The starting design is a 75-residue helical minibinder set against an IS110 family transposase from Betaproteobacteria.

Target sequence: MADLLEGALPLNLVAIDVARYSNAVVVELSDGKRQRFRMTNNASDFDRLLSYLQALPGNCRVALEPTGDYHRPLAHRLLTAGHEVVSINSVAQARYREAMFNSWDKNDPKDAQVILEMLRRGTYQRYVDPQIAGHHDLQELAKTYLTLSRFHVQQEV

Starting binder sequence: NNPYRIELNESEEELIDMIHEMYARQGIMVVLNDEEIALLVEYHRREGLSPAEVVRIVREQGLDAFLAYLRRLRQ

Computed backbone of the complex, before any changes:
Amino acid sequence: MADLLEGALPLNLVAIDVARYSNAVVVELSDGKRQRFRMTNNASDFDRLLSYLQALPGNCRVALEPTGDYHRPLAHRLLTAGHEVVSINSVAQARYREAMFNSWDKNDPKDAQVILEMLRRGTYQRYVDPQIAGHHDLQELAKTYLTLSRFHVQQEV
Amino acid sequence: NNPYRIELNESEEELIDMIHEMYARQGIMVVLNDEEIALLVEYHRREGLSPAEVVRIVREQGLDAFLAYLRRLRQ
């Protein structure tokens, strides 16, 4: 086969540890190689992230842990760009962190790397924004744009 | 590949985070792979320099130039 079969396109795994001002990102490329960087929670770095992902061959599955509201603008940009976004449960992440380092010295939390391992093992769920899900769980497919949220600034959500 | 191939202690994580943050303040999103992280961490360990001291060198010399220098030292 000269190229990948349709439906067997390479898959890149993107783990994002979301925080208030900046996010740690670990990427496992489809060939198993890893890259890491940090990005700020602003429109400029969202654009840079999207450009980086677009340059990767194949599809991206992006995992993040919903943390208050900090993740919502990033998640919105990823979904609008057509990437698959999955959600990491915080309790499950804490158990993975303990399990991953319990057989070692308990010395190093690796939040984005824990998320990456959960992404590799399929321990995640579909990302749903609860402030929008009650209106339509497929908001980008519903031509209705109005969010139920308390803010009307789209770049913040 | 090692599933945990980026296993850094606290000062080593601080070093990498400080490099990322230094460039982020300039509007530059730096992407580091495992080899580049290893070079920086090995220098930090070998020279006994603090994360801040290594970051200062990186800022003064430029990341790409410094990584090239570190690769030469490995030989």

The binder lays its first helix and the following loop along a target strand. From the helix, Glu13 and Asp17 form salt bridges with target Arg36 and Arg38, while His20 rests against both arginines and target Phe37. In the loop, Met29 and Val31 cover target Phe37 and Tyr52, and Leu32 pairs its backbone with that of target Arg36. All structures and outcomes here are model predictions, not experimental results. Each trial mutates the parent, meaning the best binder so far.

Trial 1 makes A52E and L63I, in the third and fourth helices, where neither residue keeps contact with the target. Applied to the parent, the pair is predicted to favor binding, and both are carried forward. Binder Ala24 now meets target Arg38, but the new side chains make no lasting contact, so the cause is unclear.

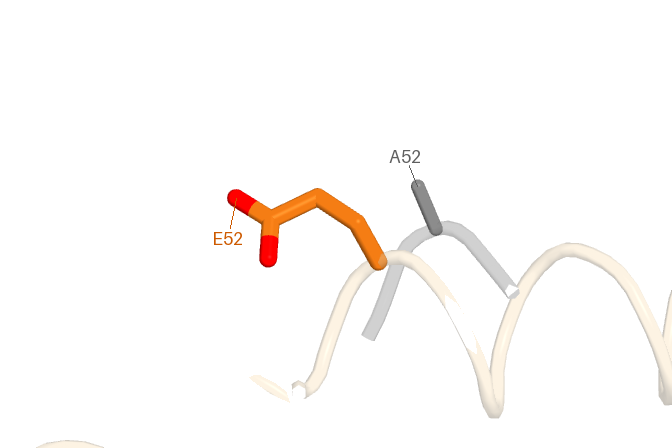
A52E is shown with the old side chain gray and the new one orange; target residues, blue in close-ups, are too distant to appear. Here and below, any dashes link polar atoms that lie close in one sampled model; the discussion ignores those that don't recur across predictions.

Trial 2 makes E10R and E13K in the first helix. Glu10 grazes target Asn107, while Glu13 bridges to target Arg36 and touches Pro109. With these mutations, the complex is expected to form far less readily. No reliable pose emerges, plausibly because two acids become positive charges facing an already positive surface.

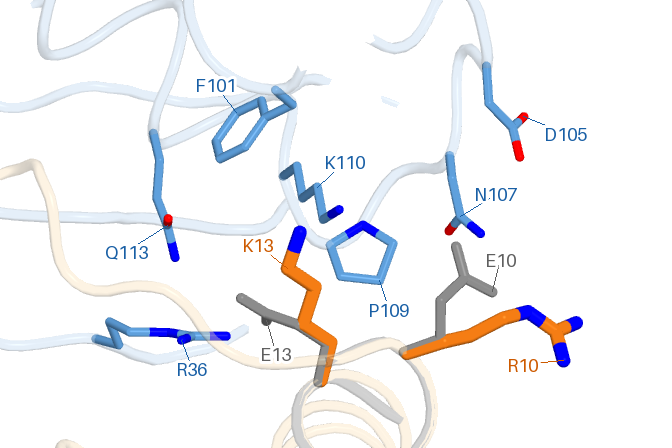
E10R and E13K are overlaid on the parent's pose, near target Arg36, Asn107, Pro109 and Lys110.

Trial 3 combines R5V, at a loop residue touching target Phe101, with E13R, at the partner of target Arg36. Relative to the parent, predicted binding deteriorates sharply. The binder cannot be placed with confidence. Repulsion between Arg13 and target Arg36 is a likely cause, though R5V may contribute.

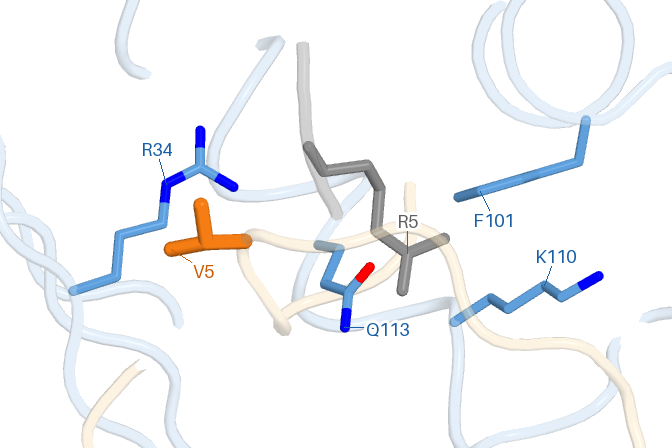
R5V is overlaid on the parent's pose, near target Arg34 and Phe101.

Trial 4 makes L32F and I37L. Loop residue Leu32 hydrogen-bonds to the backbone of target Arg36, and Ile37, in the second helix, leans on that same arginine. The variant is predicted to bind far more loosely than the parent and has no dependable pose. Both positions stay hydrophobic, so the trouble may be size or shape.

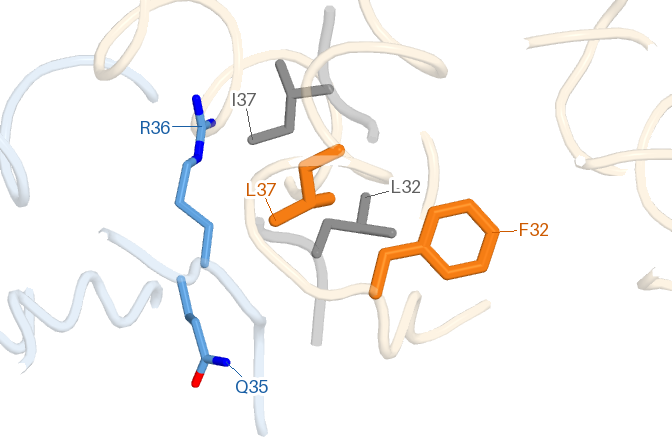
L32F and I37L are overlaid on the parent's pose, beside target Gln35 and Arg36.

Trial 5 pairs E13R with L32P, changing the residues that hold target Arg36 by its charge and its backbone. What the pair does is greatly reduce modelled binding, leaving no clear pose. Proline has no backbone NH to donate and arginine reverses the charge, so both links may fail.

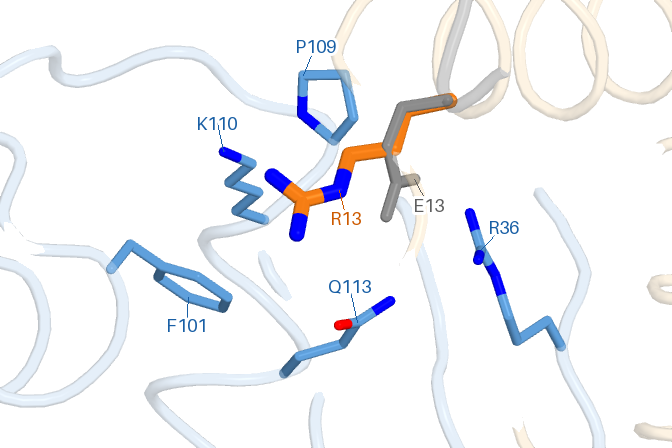
E13R is overlaid on the parent's pose, near target Arg36, Pro109 and Lys110.

Trial 6 makes A24D and V31Q. Ala24, in the first helix, touches target Arg38, and Val31 covers target Gln35, Phe37 and Tyr52. The predicted outcome is a large loss of affinity, with no trustworthy pose. Burying polar groups where nonpolar ones sat probably costs too much.

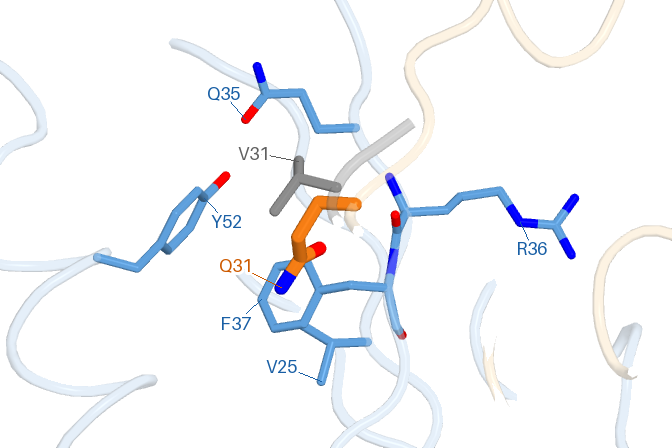
V31Q is overlaid on the parent's pose, by target Gln35, Phe37 and Tyr52.

Trial 7 makes E13Y and M29V. Glu13 pairs with target Arg36, and Met29 lies among target Phe37, Arg48, Leu49 and Tyr52. Applied to the parent, these mutations strongly disfavor predicted binding. The binder moves, putting Tyr13 on target Leu138, Leu141 and Ala142, and Val29 on target Asn41, Asn42, Phe46 and Pro73. Losing two anchors probably releases the original site.

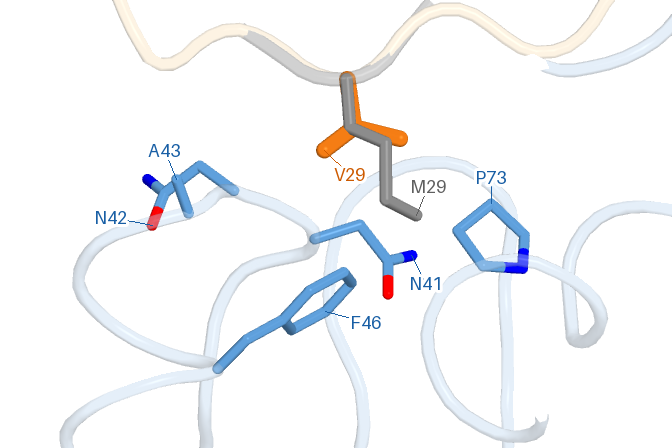
M29V is shown with the parent laid onto the variant's pose, near target Asn41, Asn42, Phe46 and Pro73.

Trial 8 makes E13R and M29L, at those same contacts with target Arg36 and the Phe37 patch. If the binder takes both, the complex is expected to form much less readily. Its placement is uncertain. The charge reversal could suffice, so this says little about leucine.

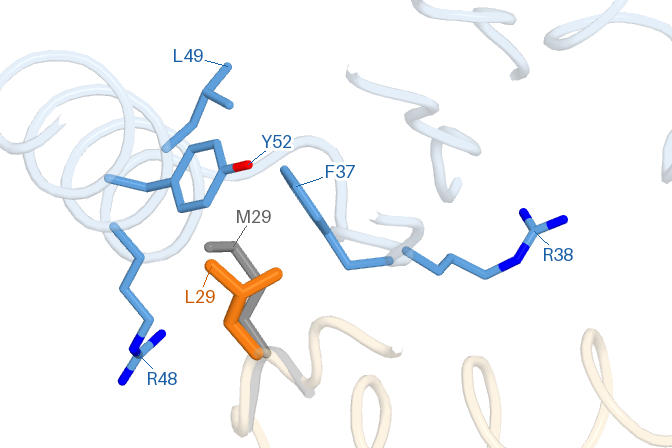
M29L is overlaid on the parent's pose, among target Phe37, Arg48, Leu49 and Tyr52.

Trial 9 couples M29L, on that patch, with Y4E, at a loop position without lasting target contact. Relative to the parent, computed binding deteriorates greatly, again without a credible pose. Branched leucine may fit less well than flexible methionine, although an indirect effect of Y4E remains possible.

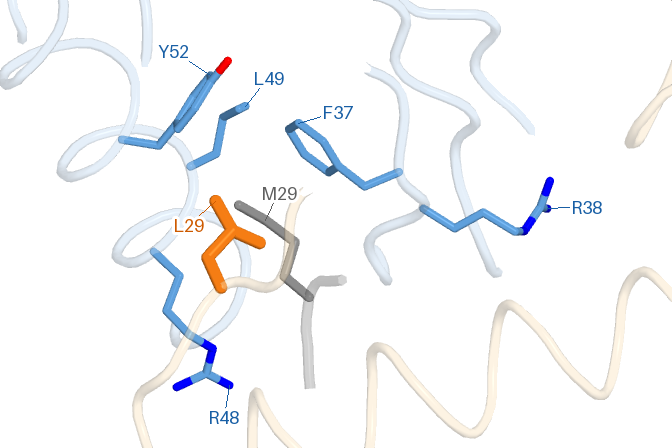
M29L is shown with target Phe37, Arg38, Arg48, Leu49 and Tyr52.

Trial 10 makes L8M and H20L. Loop residue Leu8 brushes target Arg36 and Lys110. His20 lies across target Arg36, Phe37 and Arg38, hydrogen-bonding to the Arg36 backbone. The variant is predicted to bind far more tightly and becomes the parent. Leu20 keeps the packing without the hydrogen bond, Met8 only grazes target Arg36, and binder Arg5 gains a hydrogen bond to the backbone of target Gly32. Leucine is probably easier to bury than histidine, but neither mutation is tested alone.

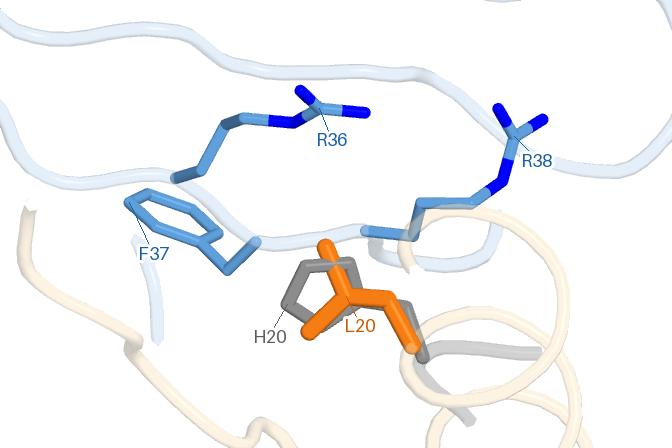
H20L is shown against target Arg36, Phe37 and Arg38.

Trial 11 makes I16E and D34E. Ile16, in the first helix, rests on target Arg36, and Asp34, in the second, skims target Arg34. Their effect is to reduce predicted binding. Glu34 settles against target Arg34 and Glu16 bridges to target Arg36, but binder Glu13 loses its own bridge and binder Arg5 lets go of target Gly32 and Arg34. The new contacts seem to displace existing ones.

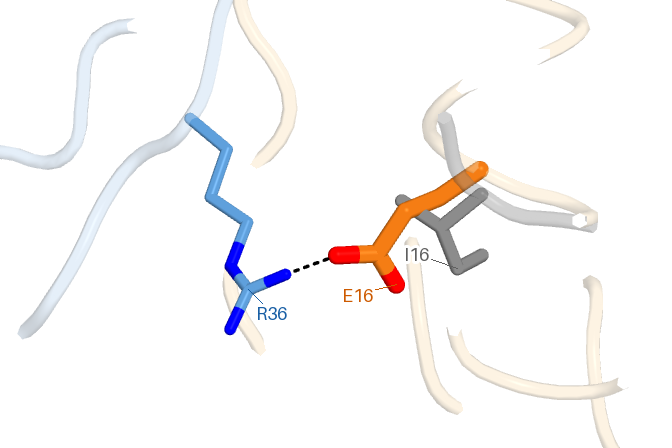
I16E is shown beside target Arg36.

Trial 12 makes E10A and I28R. In this parent Glu10 forms a salt bridge with target Lys110, while loop residue Ile28 has no regular partner. The predicted outcome is essentially unchanged affinity, and the parent stays. Neither new residue engages the target, suggesting that this bridge is dispensable.

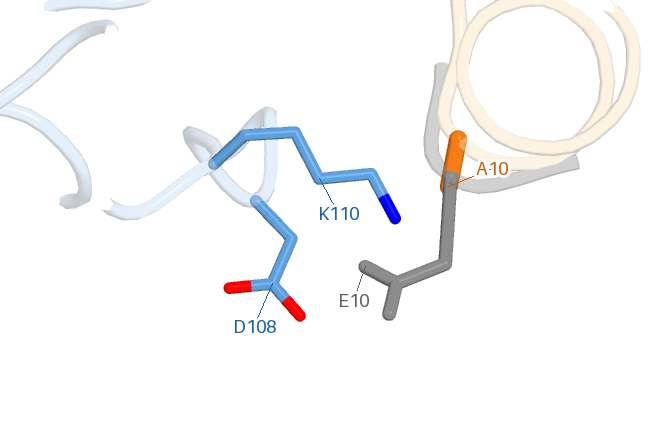
E10A is shown near target Asp108 and Lys110.

Trial 13 makes E13Y and V30A. Glu13 now bridges to target Arg36, touches Lys110 and hydrogen-bonds to Gln113, whereas loop residue Val30 only brushes target Arg36 and Phe37. Applied to the parent, the pair disfavors modelled binding. Ala30 stays marginal, Tyr13 retains only target Lys110, and binder Ile16 leaves target Arg36. Losing the glutamate's polar contacts is the likeliest explanation.

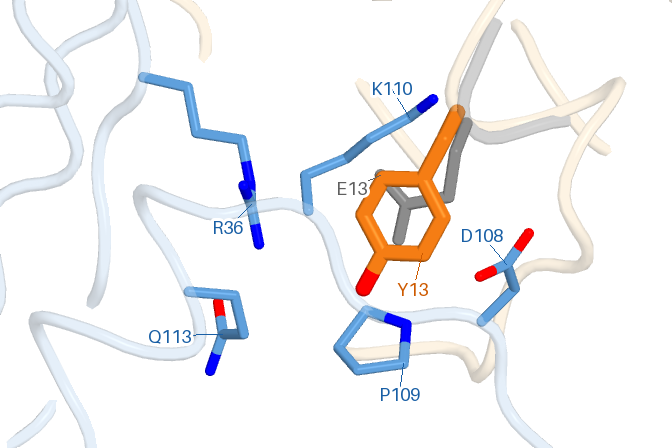
E13Y is shown with target Arg36, Lys110 and Gln113.

Trial 14 makes E10N, at the bridge to target Lys110, and D34Y, at the light contact with target Arg34. With both, the complex is predicted to form far less readily. Asn10 hydrogen-bonds to target Lys110, and Tyr34 lies against target Arg34 and pairs with its backbone. Binder Asn2 and Tyr4 reach target Gly32 as binder Arg5 loses it. That rearrangement may be costly, but the contacts do not explain so large a loss.

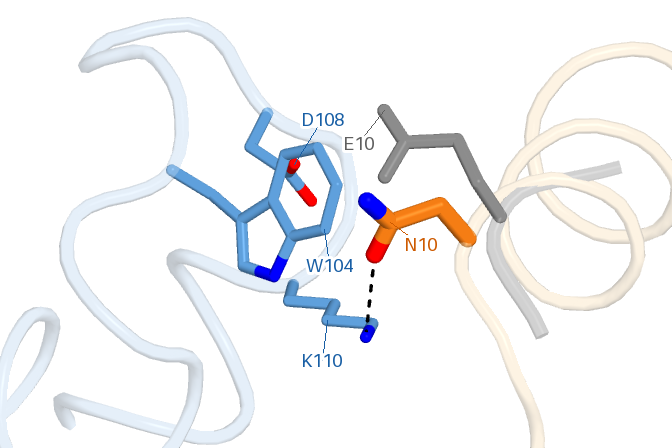
E10N is shown near target Trp104, Asp108 and Lys110.

Trial 15 makes E21L and V31W. Glu21, in the first helix, bridges to target Arg38 and hydrogen-bonds to target Ser22, while Val31 sits on target Gln35 and Phe37. Relative to the parent, predicted binding deteriorates severely. Leu21 merely touches target Arg38, and Trp31 reaches target Tyr52 as binder Met29 loses it. Lost polar bonds and crowding may both matter.

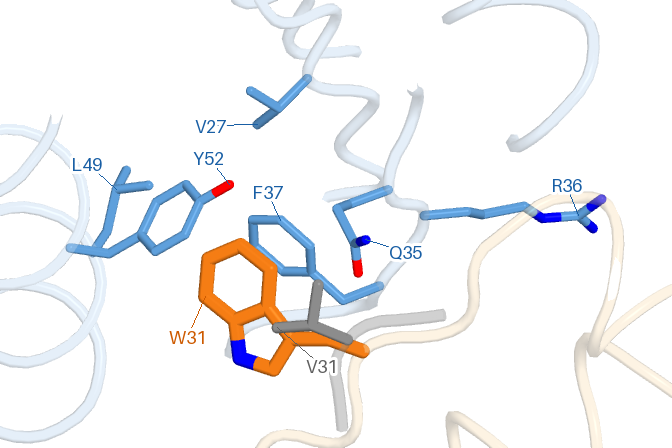
V31W is shown with target Gln35, Phe37 and Tyr52.

Trial 16 makes R5Y and M29T. Arg5 bonds to target Gly32 and lies against target Arg34 despite their like charges, while Met29 spans target Phe37, Arg48 and Tyr52. Binding is expected to be looser than the parent's. Tyr5 keeps only target Arg34, and Thr29 only target Phe37. The missing hydrogen bond and shorter reach probably outweigh any relief from repulsion.

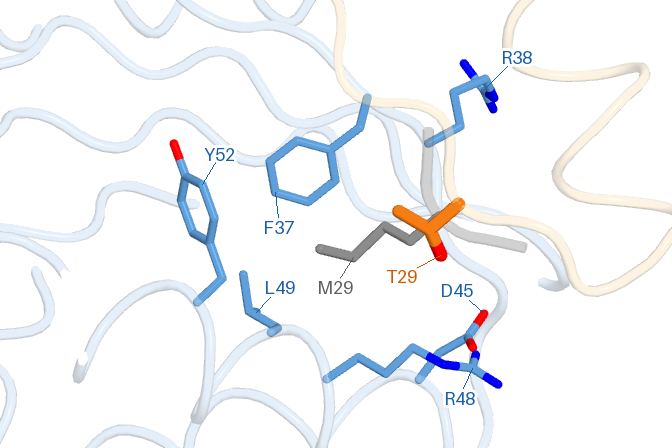
M29T is shown with target Phe37, Arg48 and Tyr52.

Trial 17 makes D17Y and L32N. Asp17 bridges to target Arg38 and touches Pro109, and Leu32 pairs with the backbone of target Arg36. The predicted outcome is a large loss of affinity. Asn32 preserves the backbone bond, but Tyr17 only rests on target Arg38, and binder Ile16 loses target Arg36. The missing salt bridge is a likely cause, though L32N may share the blame.

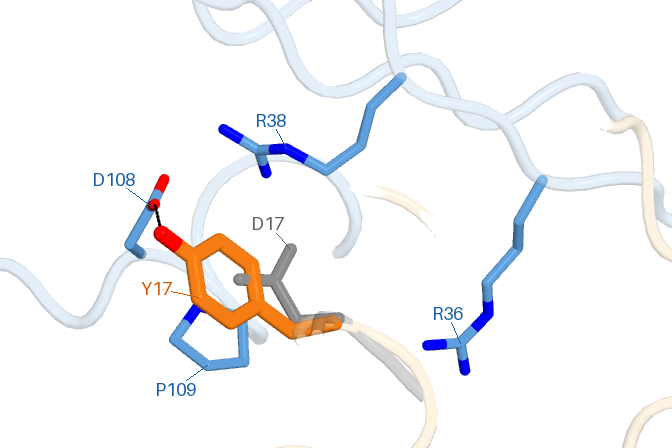
D17Y is shown near target Arg36, Arg38 and Pro109.

The best design overall comes from trial 10. It carries L8M, H20L, A52E and L63I, has a confidently modelled interface, and is predicted to bind far better than the start.

Final binder sequence: NNPYRIEMNESEEELIDMILEMYARQGIMVVLNDEEIALLVEYHRREGLSPEEVVRIVREQGIDAFLAYLRRLRQ

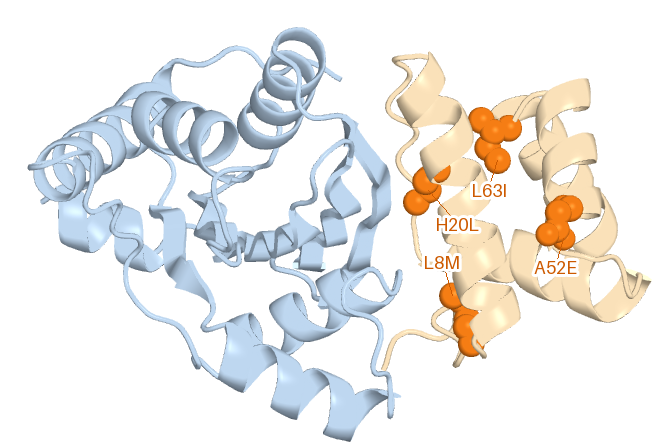
The final complex is shown with the target pale blue, the binder pale orange, and side chains that differ from the start as orange spheres.

Against this target, the predictions favor acidic side chains around a hydrophobic center. Binder Glu13 pairs with target Arg36, and binder Asp17 and Glu21 with target Arg38, while the bridge from binder Glu10 appears optional. Over target Phe37, the favored binder residues are nonpolar Leu20, long and flexible Met29, and compact Val31. Binder Ile16 and Ile37 rest on target Arg36, and hydrogen bonds from binder Arg5, Gly27 and Leu32 reach target Gly32, Arg48 and Arg36, respectively.

Because the mutations come in pairs, lessons about single positions are inferences. The predictions argue against positive or aromatic residues at binder position 13, removing the acids at 17 and 21, shorter or branched residues at 29, polar or bulky ones at 31, and replacing Leu32. They also disfavor new contacts that come at the expense of established ones.